The starting design is an antibody Fv set against a largely helical face of SirA, a sporulation inhibitor of replication from Alkalibacillus. Its heavy-chain loops make most of the contacts, with the light chain touching one edge.

Target: MYQYSLYFFKPTYAIHFYYKVDVLYRFLDQYRKGKYTDDTTQRQVSFVLEYVILNDVYEHLTSQKFSHKLDVKAENNELIIKSDSLDMKAVRNGYAIDVYANSLIDADQLFFQYIKEFHPYVFVVNFDSRECGWILPLAKKANYHI

Starting design: VH: EVKLEESGGGLVQPGGSMKLSCAASGFLYGLYVIDWVRQSPEKGLEWVAEIINLGSASAIHYAESVKGRFTVSRDDSKSSVYLQMNSLRAEDTGIYYCSGHVYEYWGQGTLVTVSA VL: QVVLTQSPGIMSASPGEKVTITCSASSSSFPLYWFQQKPGTSPKLWIYSISKLASGVPARFRGSGSGTSYSLTISRMEAEDAATYYCQQQYGNTYTFGGGTKLEIK

Co-folded model of the target and the binder:
């Protein structure tokens, strides 16, 4: 069972830091560890990150465009997403959406492929393995991730 | 409004030291990218160093040609970034610019001349 | 080691003429920037992320390319476009500039 945390960046700050992946990782690691407790650092977080409502993600995943591909249930603060023998869970945690899946491939097939049409600046982190990257490239012709 | 102003350039002998300042205003506290870029007739534009700050996360990177000789630092109380240049060589001669937010903003430049 | 080769080194164009400046990289796939510089002034970011125009850049400018081959195009040369243009590529945590192309008005 793997956990992936998705963070949604405001366009201005996404553009400024897009290729500074190591700095983005350390910023988010400090945030998730509760290091940003004073007013100044809380404002920095809110200037950089978008607060995503889980119901908006649910409506996106159940739209006419995708509804025949996924079985999605919304229960309180959780999305349960299934396709055949694959399943995963998405939960909001502050500015993050935490995804729990059996593999990266499952998370990609059941969630990431659909989220890239929801928001252009989504940064994915696996804190256990210290792997991270953007779902979409900044430019149509730029395809490299860290 | 973001504004950048370099200072501290001048004439220095080879092997000497010099400290350049970049006064930076209009950046949101703790959220900046600042680059040092130099220019000479022989080499054109050359990237020198970068300091990145995102909240408490930071990084500093150097061009290979200056690594070990140049050091970037900051003083938040003065809203300033510094370039300490040691063991200067003739090839370090040029106009030194500071640039912000991945080259969206530039200062006017300060001239450094390394000559015997 | 990344090397950016700009071509031509110097060129002239008449008003209204289409201009193309090229930048050839020895390595591929990192963001490419273009800068405009006029004598006695600081460089200005002109095109970022290969093809996106910086704020205030006229729509007659266009950036394109992929892999190791990139270009800056001016659809119709104007007198104010006379300047030196530099390409720059980010490579990991470092940056490399091209040698520059001086564009003159006839």
């Amino acid at each position: 069972m793997y956990q992936y945390s998705l963070y949604f960046f405001k366009p201005t700050y996404a553009i400024h830091f897009y290729y500074k992946v190591d700095v983005l990782y350390r910023f988010l690691d400090q945030y998730r560890k509760g290091k940003y407790t004073d007013d100044t650092t809380q404002r920095q977080v809110s200037f950089v990150l978008e607060y995503v409502i889980l119901n908006d993600v649910y409506e996106h995943l159940t739209s006419q465009k995708f509804s025949h591909k996924l079985d999605v249930k919304a229960e309180n603060n959780e999305l349960i997403i299934k396709s055949d023998s694959l399943d995963m869970k998405a939960v909001r945690n502050g500015y993050a959406i935490d995804v729990y899946a059996n593999s990266l491939i499952d998370a990609d097939q059941l969630f990431f492929q659909y989220i890239k049409e929801f928001h252009p600046y989504v940064f994915v982190v696996n804190f256990d393995s210290r792997e991270c990257g953007w779902i979409l490239p900044l430019a149509k012709k730029a395809n490299y991730h860290i | 409004e973001v504004k950048l102003e370099e200072s501290g350039g001048g004439l220095v002998q080879p092997g000497g030291s010099m400290k350049l300042s970049c006064a930076a205003s209009g950046f949101l506290y703790g959220l900046y990218v600042i680059d040092w870029v130099r220019q000479s007739p022989e080499k054109g534009l050359e990237w020198v160093a970068e300091i990145i700050n995102l909240g408490s996360a930071s990084a500093i990177h150097y061009a290979e040609s200056v690594k070990g000789r140049f050091t970037v630092s900051r003083d938040d109380s003065k809203s300033s970034v510094y370039l300490q240049m040691n063991s200067l060589r003739a090839e370090d001669t040029g106009i030194y610019y500071c640039s912000g937010h991945v080259y969206e903003y530039w200062g006017q430049g300060t001239l450094v001349t390394v000559s015997a | 080691q990344v090397v950016l080769t700009q071509s031509p080194g110097i060129m002239s164009a008449s008003p209204g003429e289409k201009v193309t400046i090229t930048c050839s990289a020895s390595s591929s796939s990192f963001p490419l920037y273009w800068f405009q510089q006029k004598p006695g002034t600081s460089p200005k970011l002109w095109i970022y992320s290969i093809s996106k125009l910086a704020s205030g850049v006229p729509a007659r400018f266009r950036g394109s390319g992929s892999g190791t081959s990139y270009s800056l195009t001016i659809s119709r040369m104007e007198a104010e476009d006379a300047a030196t243009y530099y390409c720059q590529q980010q490579y990991g945590n470092t940056y490399t500039f091209g040698g520059g192309t001086k564009l003159e008005i006839k």

H: and L: mark the binder's heavy and light chains, numbered sequentially rather than by an antibody scheme, and target residues have no prefix. CDR-H2 covers F17, V23 and F27, H:E50 forms a salt bridge with K20, and CDR-H1 reaches Q44, F47 and V48.

All structures and binding outcomes here are computed, not measured. Each step makes substitutions in the parent, the best design so far.

## Step 1: H:54 and L:90

Q: What do H:L54F and L:Q90L do?

A: Predicted binding is greatly reduced, and no reliable pose emerges. In the parent, H:L54 rests against F17, V23 and F27, and L:Q90 against Y19. Phenylalanine may crowd the hydrophobic patch, or the glutamine's polar tip may be missed.

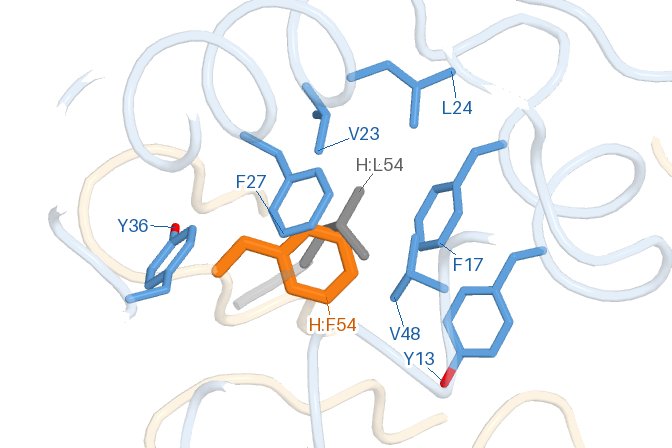
H:L54F near F17, V23 and F27, with the old side chain gray, the new one orange and target residues blue. Throughout, dashed lines are the polar contacts of just the one model drawn; only those that persist from model to model count as bonds in the text.

## Step 2: H:30 and L:90

Q: How do H:G30Q and L:Q90W fare?

A: The pair is predicted to bind far worse, with no dependable placement. Both add bulk, one where glycine grazes Q44 and the other beside Y19, so either could obstruct the fit.

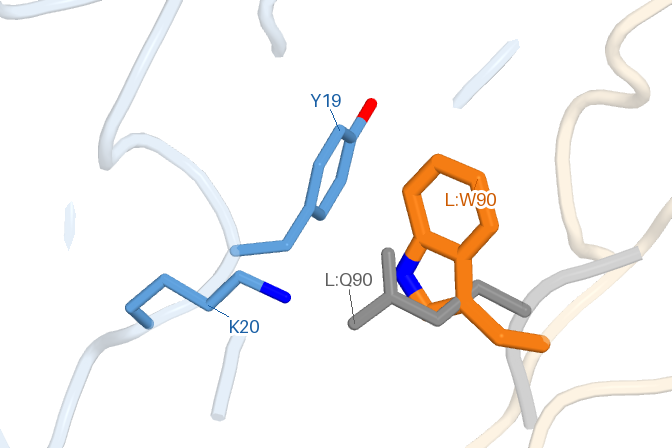
L:Q90W near Y19 and K20, with the variant laid onto the parent's pose.

## Step 3: H:55 and H:58

Q: What about H:G55T and H:S58R in CDR-H2?

A: They are predicted to weaken binding, and the pose is uncertain. The parent's H:G55 skims Q44, while H:S58 hydrogen-bonds to R26 through its backbone. Branched threonine may resist a loop shape that glycine allows.

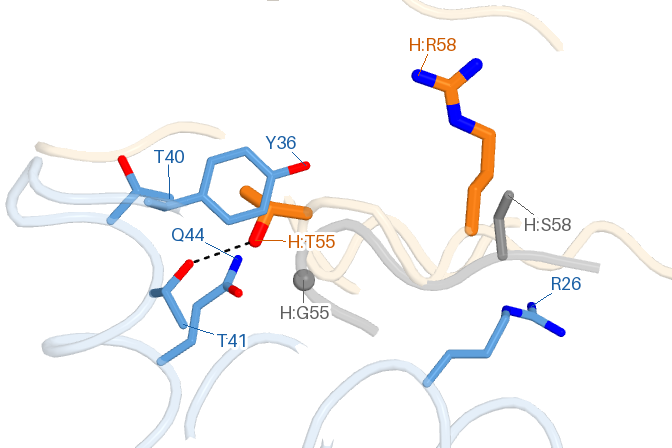
H:G55T and H:S58R with R26, Y36 and Q44.

## Step 4: L:31 and L:50

Q: What follows from L:P31F with L:I50V?

A: Much weaker binding is predicted, without a trustworthy pose. L:P31 lies against Y19, whereas L:I50 has no consistent contact. Trading a compact, rigid proline for an aromatic ring could distort CDR-L1, though neither substitution is tested alone.

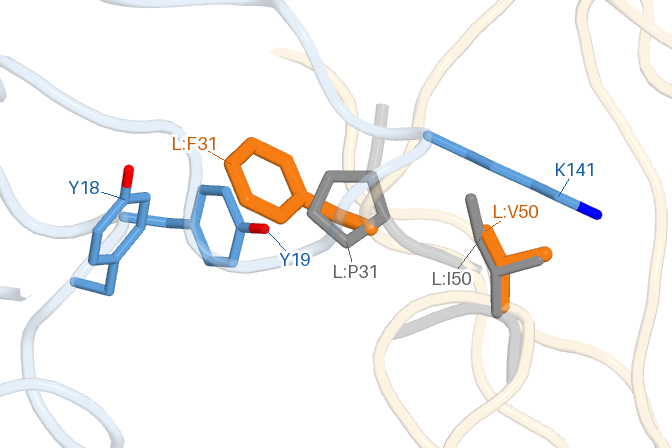
L:P31F and L:I50V with Y18, Y19 and K141, with the variant laid onto the parent's pose.

## Step 5: H:30 and L:90

Q: And H:G30A with L:Q90L?

A: Predicted binding is sharply reduced, and the pose is again unresolved. Alanine adds only a methyl near Q44. Every variant replacing L:Q90, beside Y19, has lost ground, which suggests the glutamine matters, but each carries another substitution.

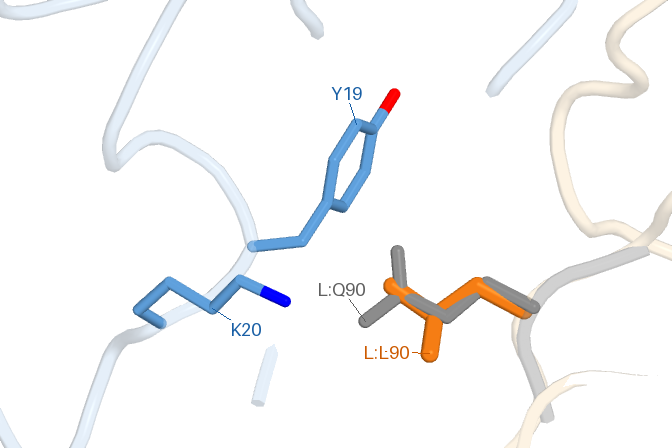
L:Q90L near Y19 and K20, with the variant laid onto the parent's pose.

## Step 6: H:32

Q: What does H:Y32I do by itself?

A: It is predicted to bind far more tightly and becomes the parent. The tyrosine had no stable contact, but isoleucine nestles against Y13, Q44 and F47. H:Y29 now leans on R43, Q44 and F47, while H:L28 leaves F47 and H:L31 leaves V48. The smaller hydrophobic side chain apparently lets CDR-H1 reseat.

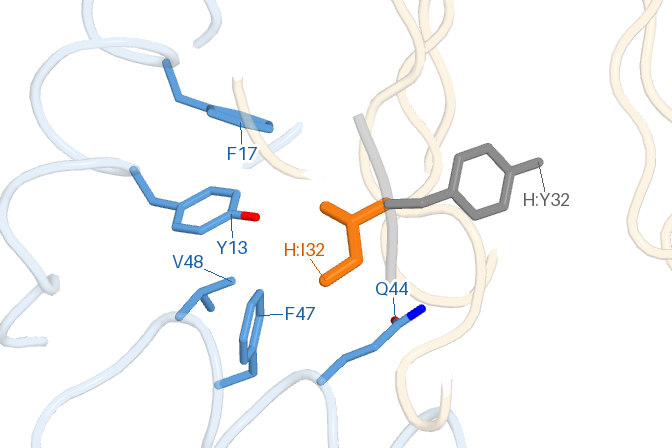
H:Y32I among Y13, Q44 and F47, with the old binder laid onto the new pose.

## Step 7: H:29 and H:55

Q: How does the complex respond to H:Y29W and H:G55Q?

A: They are predicted to destabilize it severely. Tryptophan keeps F47 and the backbone hydrogen bond to Q44, but loses the packing against R43 and Q44. Glutamine reaches Y36 and T41, yet H:A57 slips off V23, hinting that CDR-H2 is displaced.

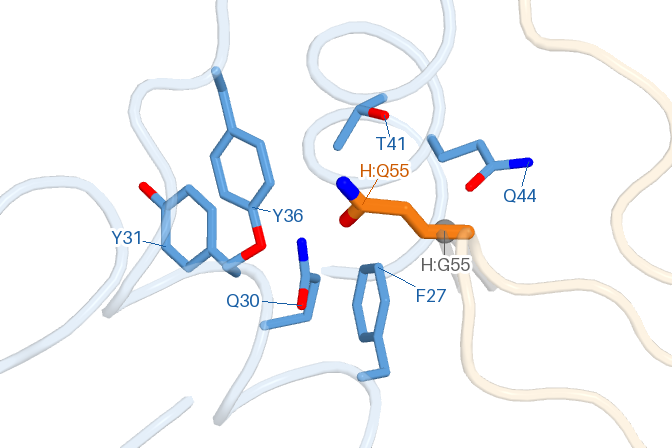
H:G55Q with Y36, T41 and Q44.

## Step 8: H:58 and L:30

Q: What comes of H:S58K and L:F30Y?

A: Predicted binding is improved, and both carry forward. Lysine retains the backbone hydrogen bond to R26. Tyrosine stays against I15 and L138 but gives up the phenylalanine's contact with Y19, and H:H101 leaves Y13. These contacts do not explain the gain.

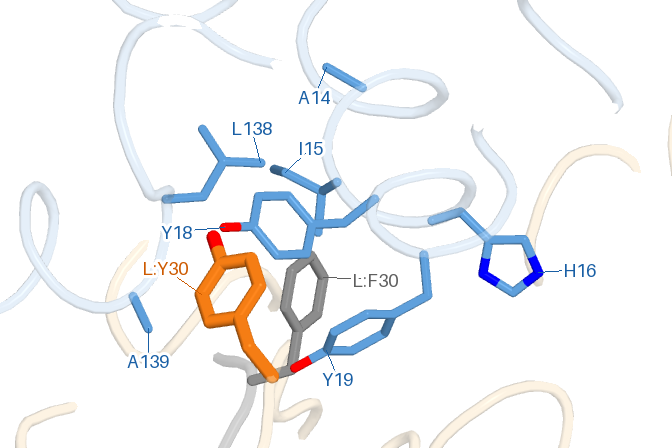
L:F30Y with I15, Y19 and L138.

## Step 9: H:29 and L:49

Q: What is the effect of H:Y29E with L:S49H?

A: The pair is predicted to strengthen binding and joins the parent. Glutamate preserves the tyrosine's contacts with R43, Q44 and F47, and its charge may suit R43. Where serine touched only I15, histidine also reaches L138 and A142 and hydrogen-bonds to the L138 backbone. L:P31 gains L138 as L:Y30 releases I15. Either substitution could be responsible.

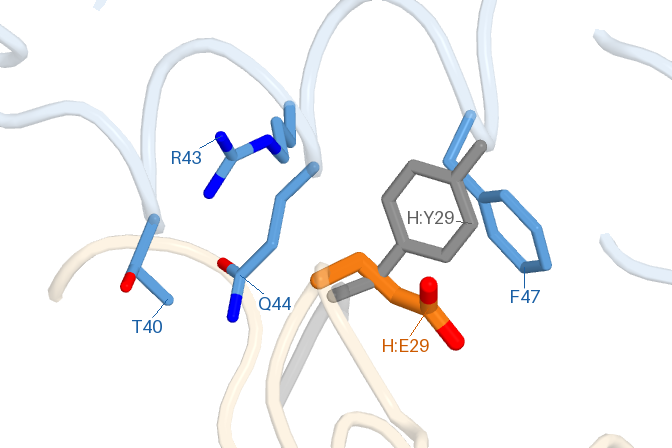
H:Y29E with R43, Q44 and F47.

## Step 10: H:33 and H:55

Q: Where do H:V33I and H:G55Q lead?

A: This variant is predicted to bind much more weakly. Isoleucine meets F17 as valine did, and glutamine adds F27, Y36 and T41. However, H:L54 loses V48, H:S56 loses its backbone hydrogen bond to Y36, and L:P31 loses L138. As in steps 3 and 7, a side chain at H:55 may unsettle the loop.

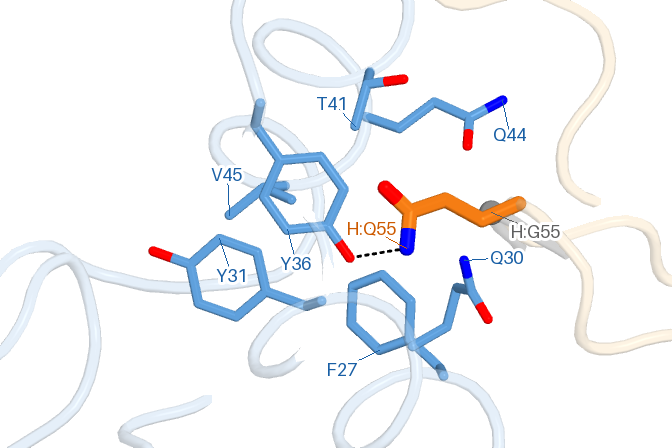
H:G55Q with F27, Y36, T41 and Q44.

## Step 11: H:57 and L:95

Q: What happens with H:A57S and L:Y95M?

A: Predicted binding is essentially unchanged, so the parent stays. Serine keeps alanine's packing and adds hydrogen bonds to R26 and the V23 backbone. Methionine cannot make the tyrosine's bonds to H16 and K20, and L:N93 also loses K20, but L:Q90 now bonds to K20 and the H16 backbone. Gains and losses may cancel.

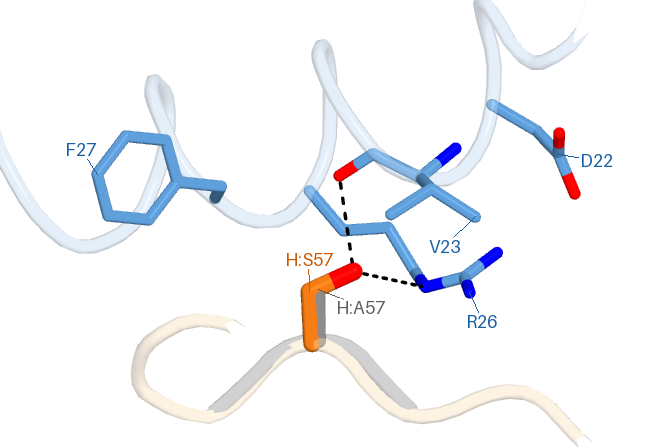
H:A57S with V23, R26 and F27.

## Step 12: H:28 and L:48

Q: What do H:L28Y and L:Y48L bring?

A: Predicted binding holds about level, and neither is kept. At H:28, a glancing contact becomes packing and a backbone hydrogen bond with R43. Framework position L:48 trades I15 for T12. Both sites seem tolerant.

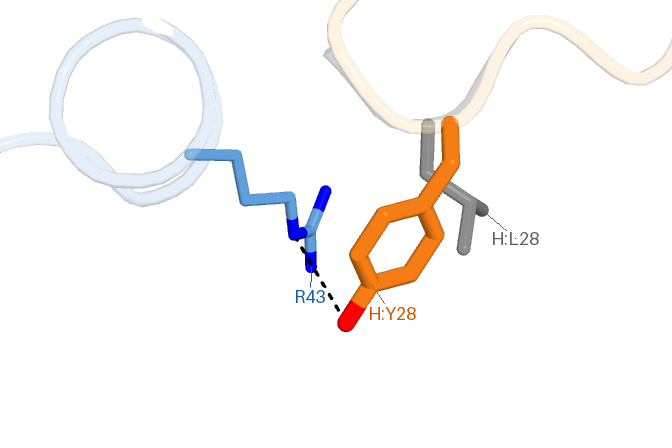
H:L28Y beside R43.

## Step 13: H:52 and L:49

Q: What about H:I52Y and L:H49W?

A: They are predicted to weaken binding greatly. Tyrosine still meets F17 and K20, but the H:E50 salt bridge to K20 disappears. Tryptophan loses A142 and the L138 hydrogen bond, and H:E29 lets go of Q44. Despite new contacts elsewhere, the larger rings seem to shift the interface unfavorably.

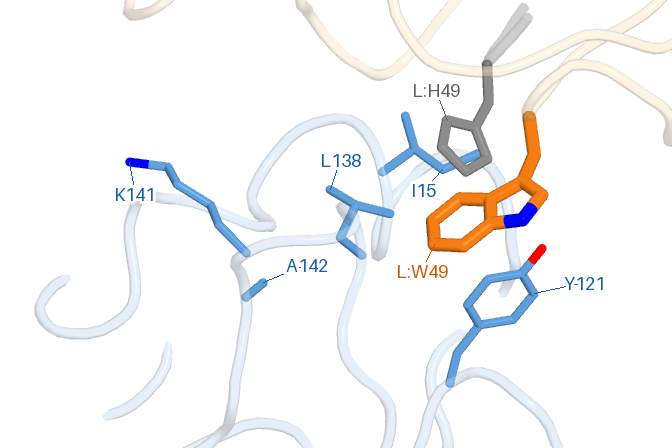
L:H49W with I15, L138 and A142.

## Step 14: L:30 and L:92

Q: How do L:Y30L and L:G92V compare with the parent?

A: Predicted binding is about the same, and the parent stands. Leucine settles against L138 and A139, where tyrosine only brushed Y19 and L138. Valine, like glycine, stays at the fringe of K20.

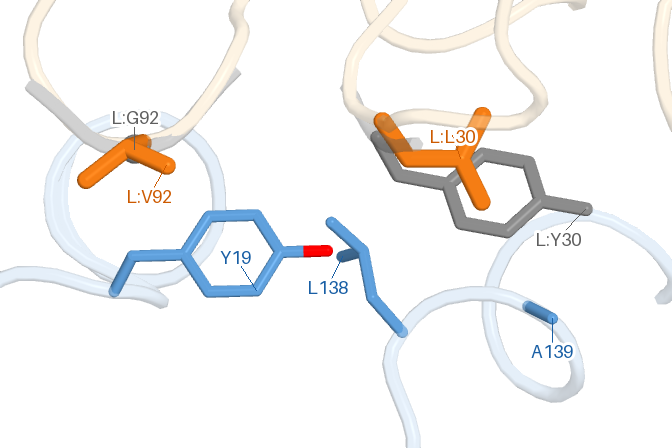
L:Y30L and L:G92V with Y19, L138 and A139.

## Step 15: L:48 and L:49

Q: What results from L:Y48Q with L:H49N?

A: Predicted binding barely moves, leaving the parent in place. Glutamine gives up I15 and just grazes T12. Asparagine holds I15 and L138 without the A142 contact or the hydrogen bond, so those histidine interactions appear dispensable.

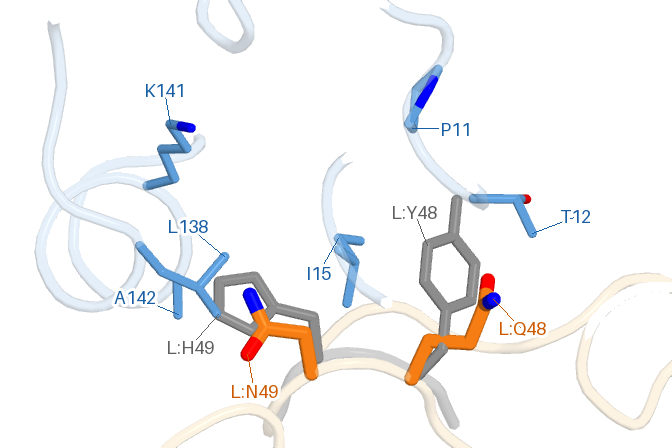
L:Y48Q and L:H49N with T12, I15, L138 and A142.

## Step 16: H:28 and L:92

Q: What do H:L28G and L:G92E do?

A: The variant is predicted to bind worse. Glycine loses the leucine's light contact with T40 and R43, and glutamate only skims K20. H:E29 gains a salt bridge to R43, but H:I32 loses F47, perhaps because glycine loosens CDR-H1.

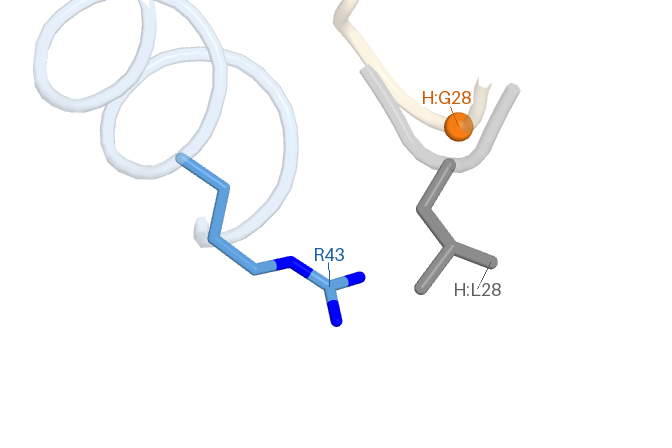
H:L28G near R43.

## What SirA wants

The best design comes from step 9 and carries H:Y29E, H:Y32I, H:S58K, L:F30Y and L:S49H. It is predicted to bind far better than the start, with a confidently modelled interface.

Final design: VH: EVKLEESGGGLVQPGGSMKLSCAASGFLEGLIVIDWVRQSPEKGLEWVAEIINLGSAKAIHYAESVKGRFTVSRDDSKSSVYLQMNSLRAEDTGIYYCSGHVYEYWGQGTLVTVSA VL: QVVLTQSPGIMSASPGEKVTITCSASSSSYPLYWFQQKPGTSPKLWIYHISKLASGVPARFRGSGSGTSYSLTISRMEAEDAATYYCQQQYGNTYTFGGGTKLEIK

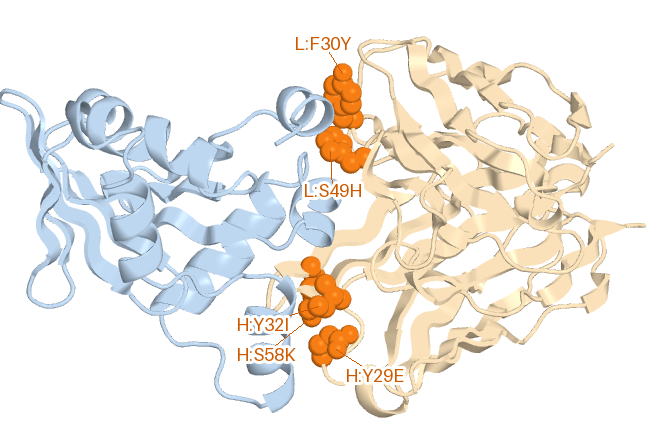
The final complex, with the target pale blue, the binder pale orange and substituted side chains as orange spheres.

The predictions favor medium-sized hydrophobic side chains against the target's aromatics. The clearest case is H:I32 on F47 and Q44, the only substitution tested alone. H:V33 and H:I52 cover F17, and H:L54 meets F27 and V48. Polar partners suit H16 and K20, notably H:E50, while the binder's backbone bonds to Q44, Y36 and R26. On the light chain, histidine or asparagine at L:49 fits against I15 and L138.

The predictions argue against larger aromatics at H:52, H:54, L:31 and L:49, and against replacing H:G30, H:G55 or L:Q90, though all this evidence comes from paired substitutions. Added contacts alone do not ensure better predicted binding, especially when neighboring residues lose theirs.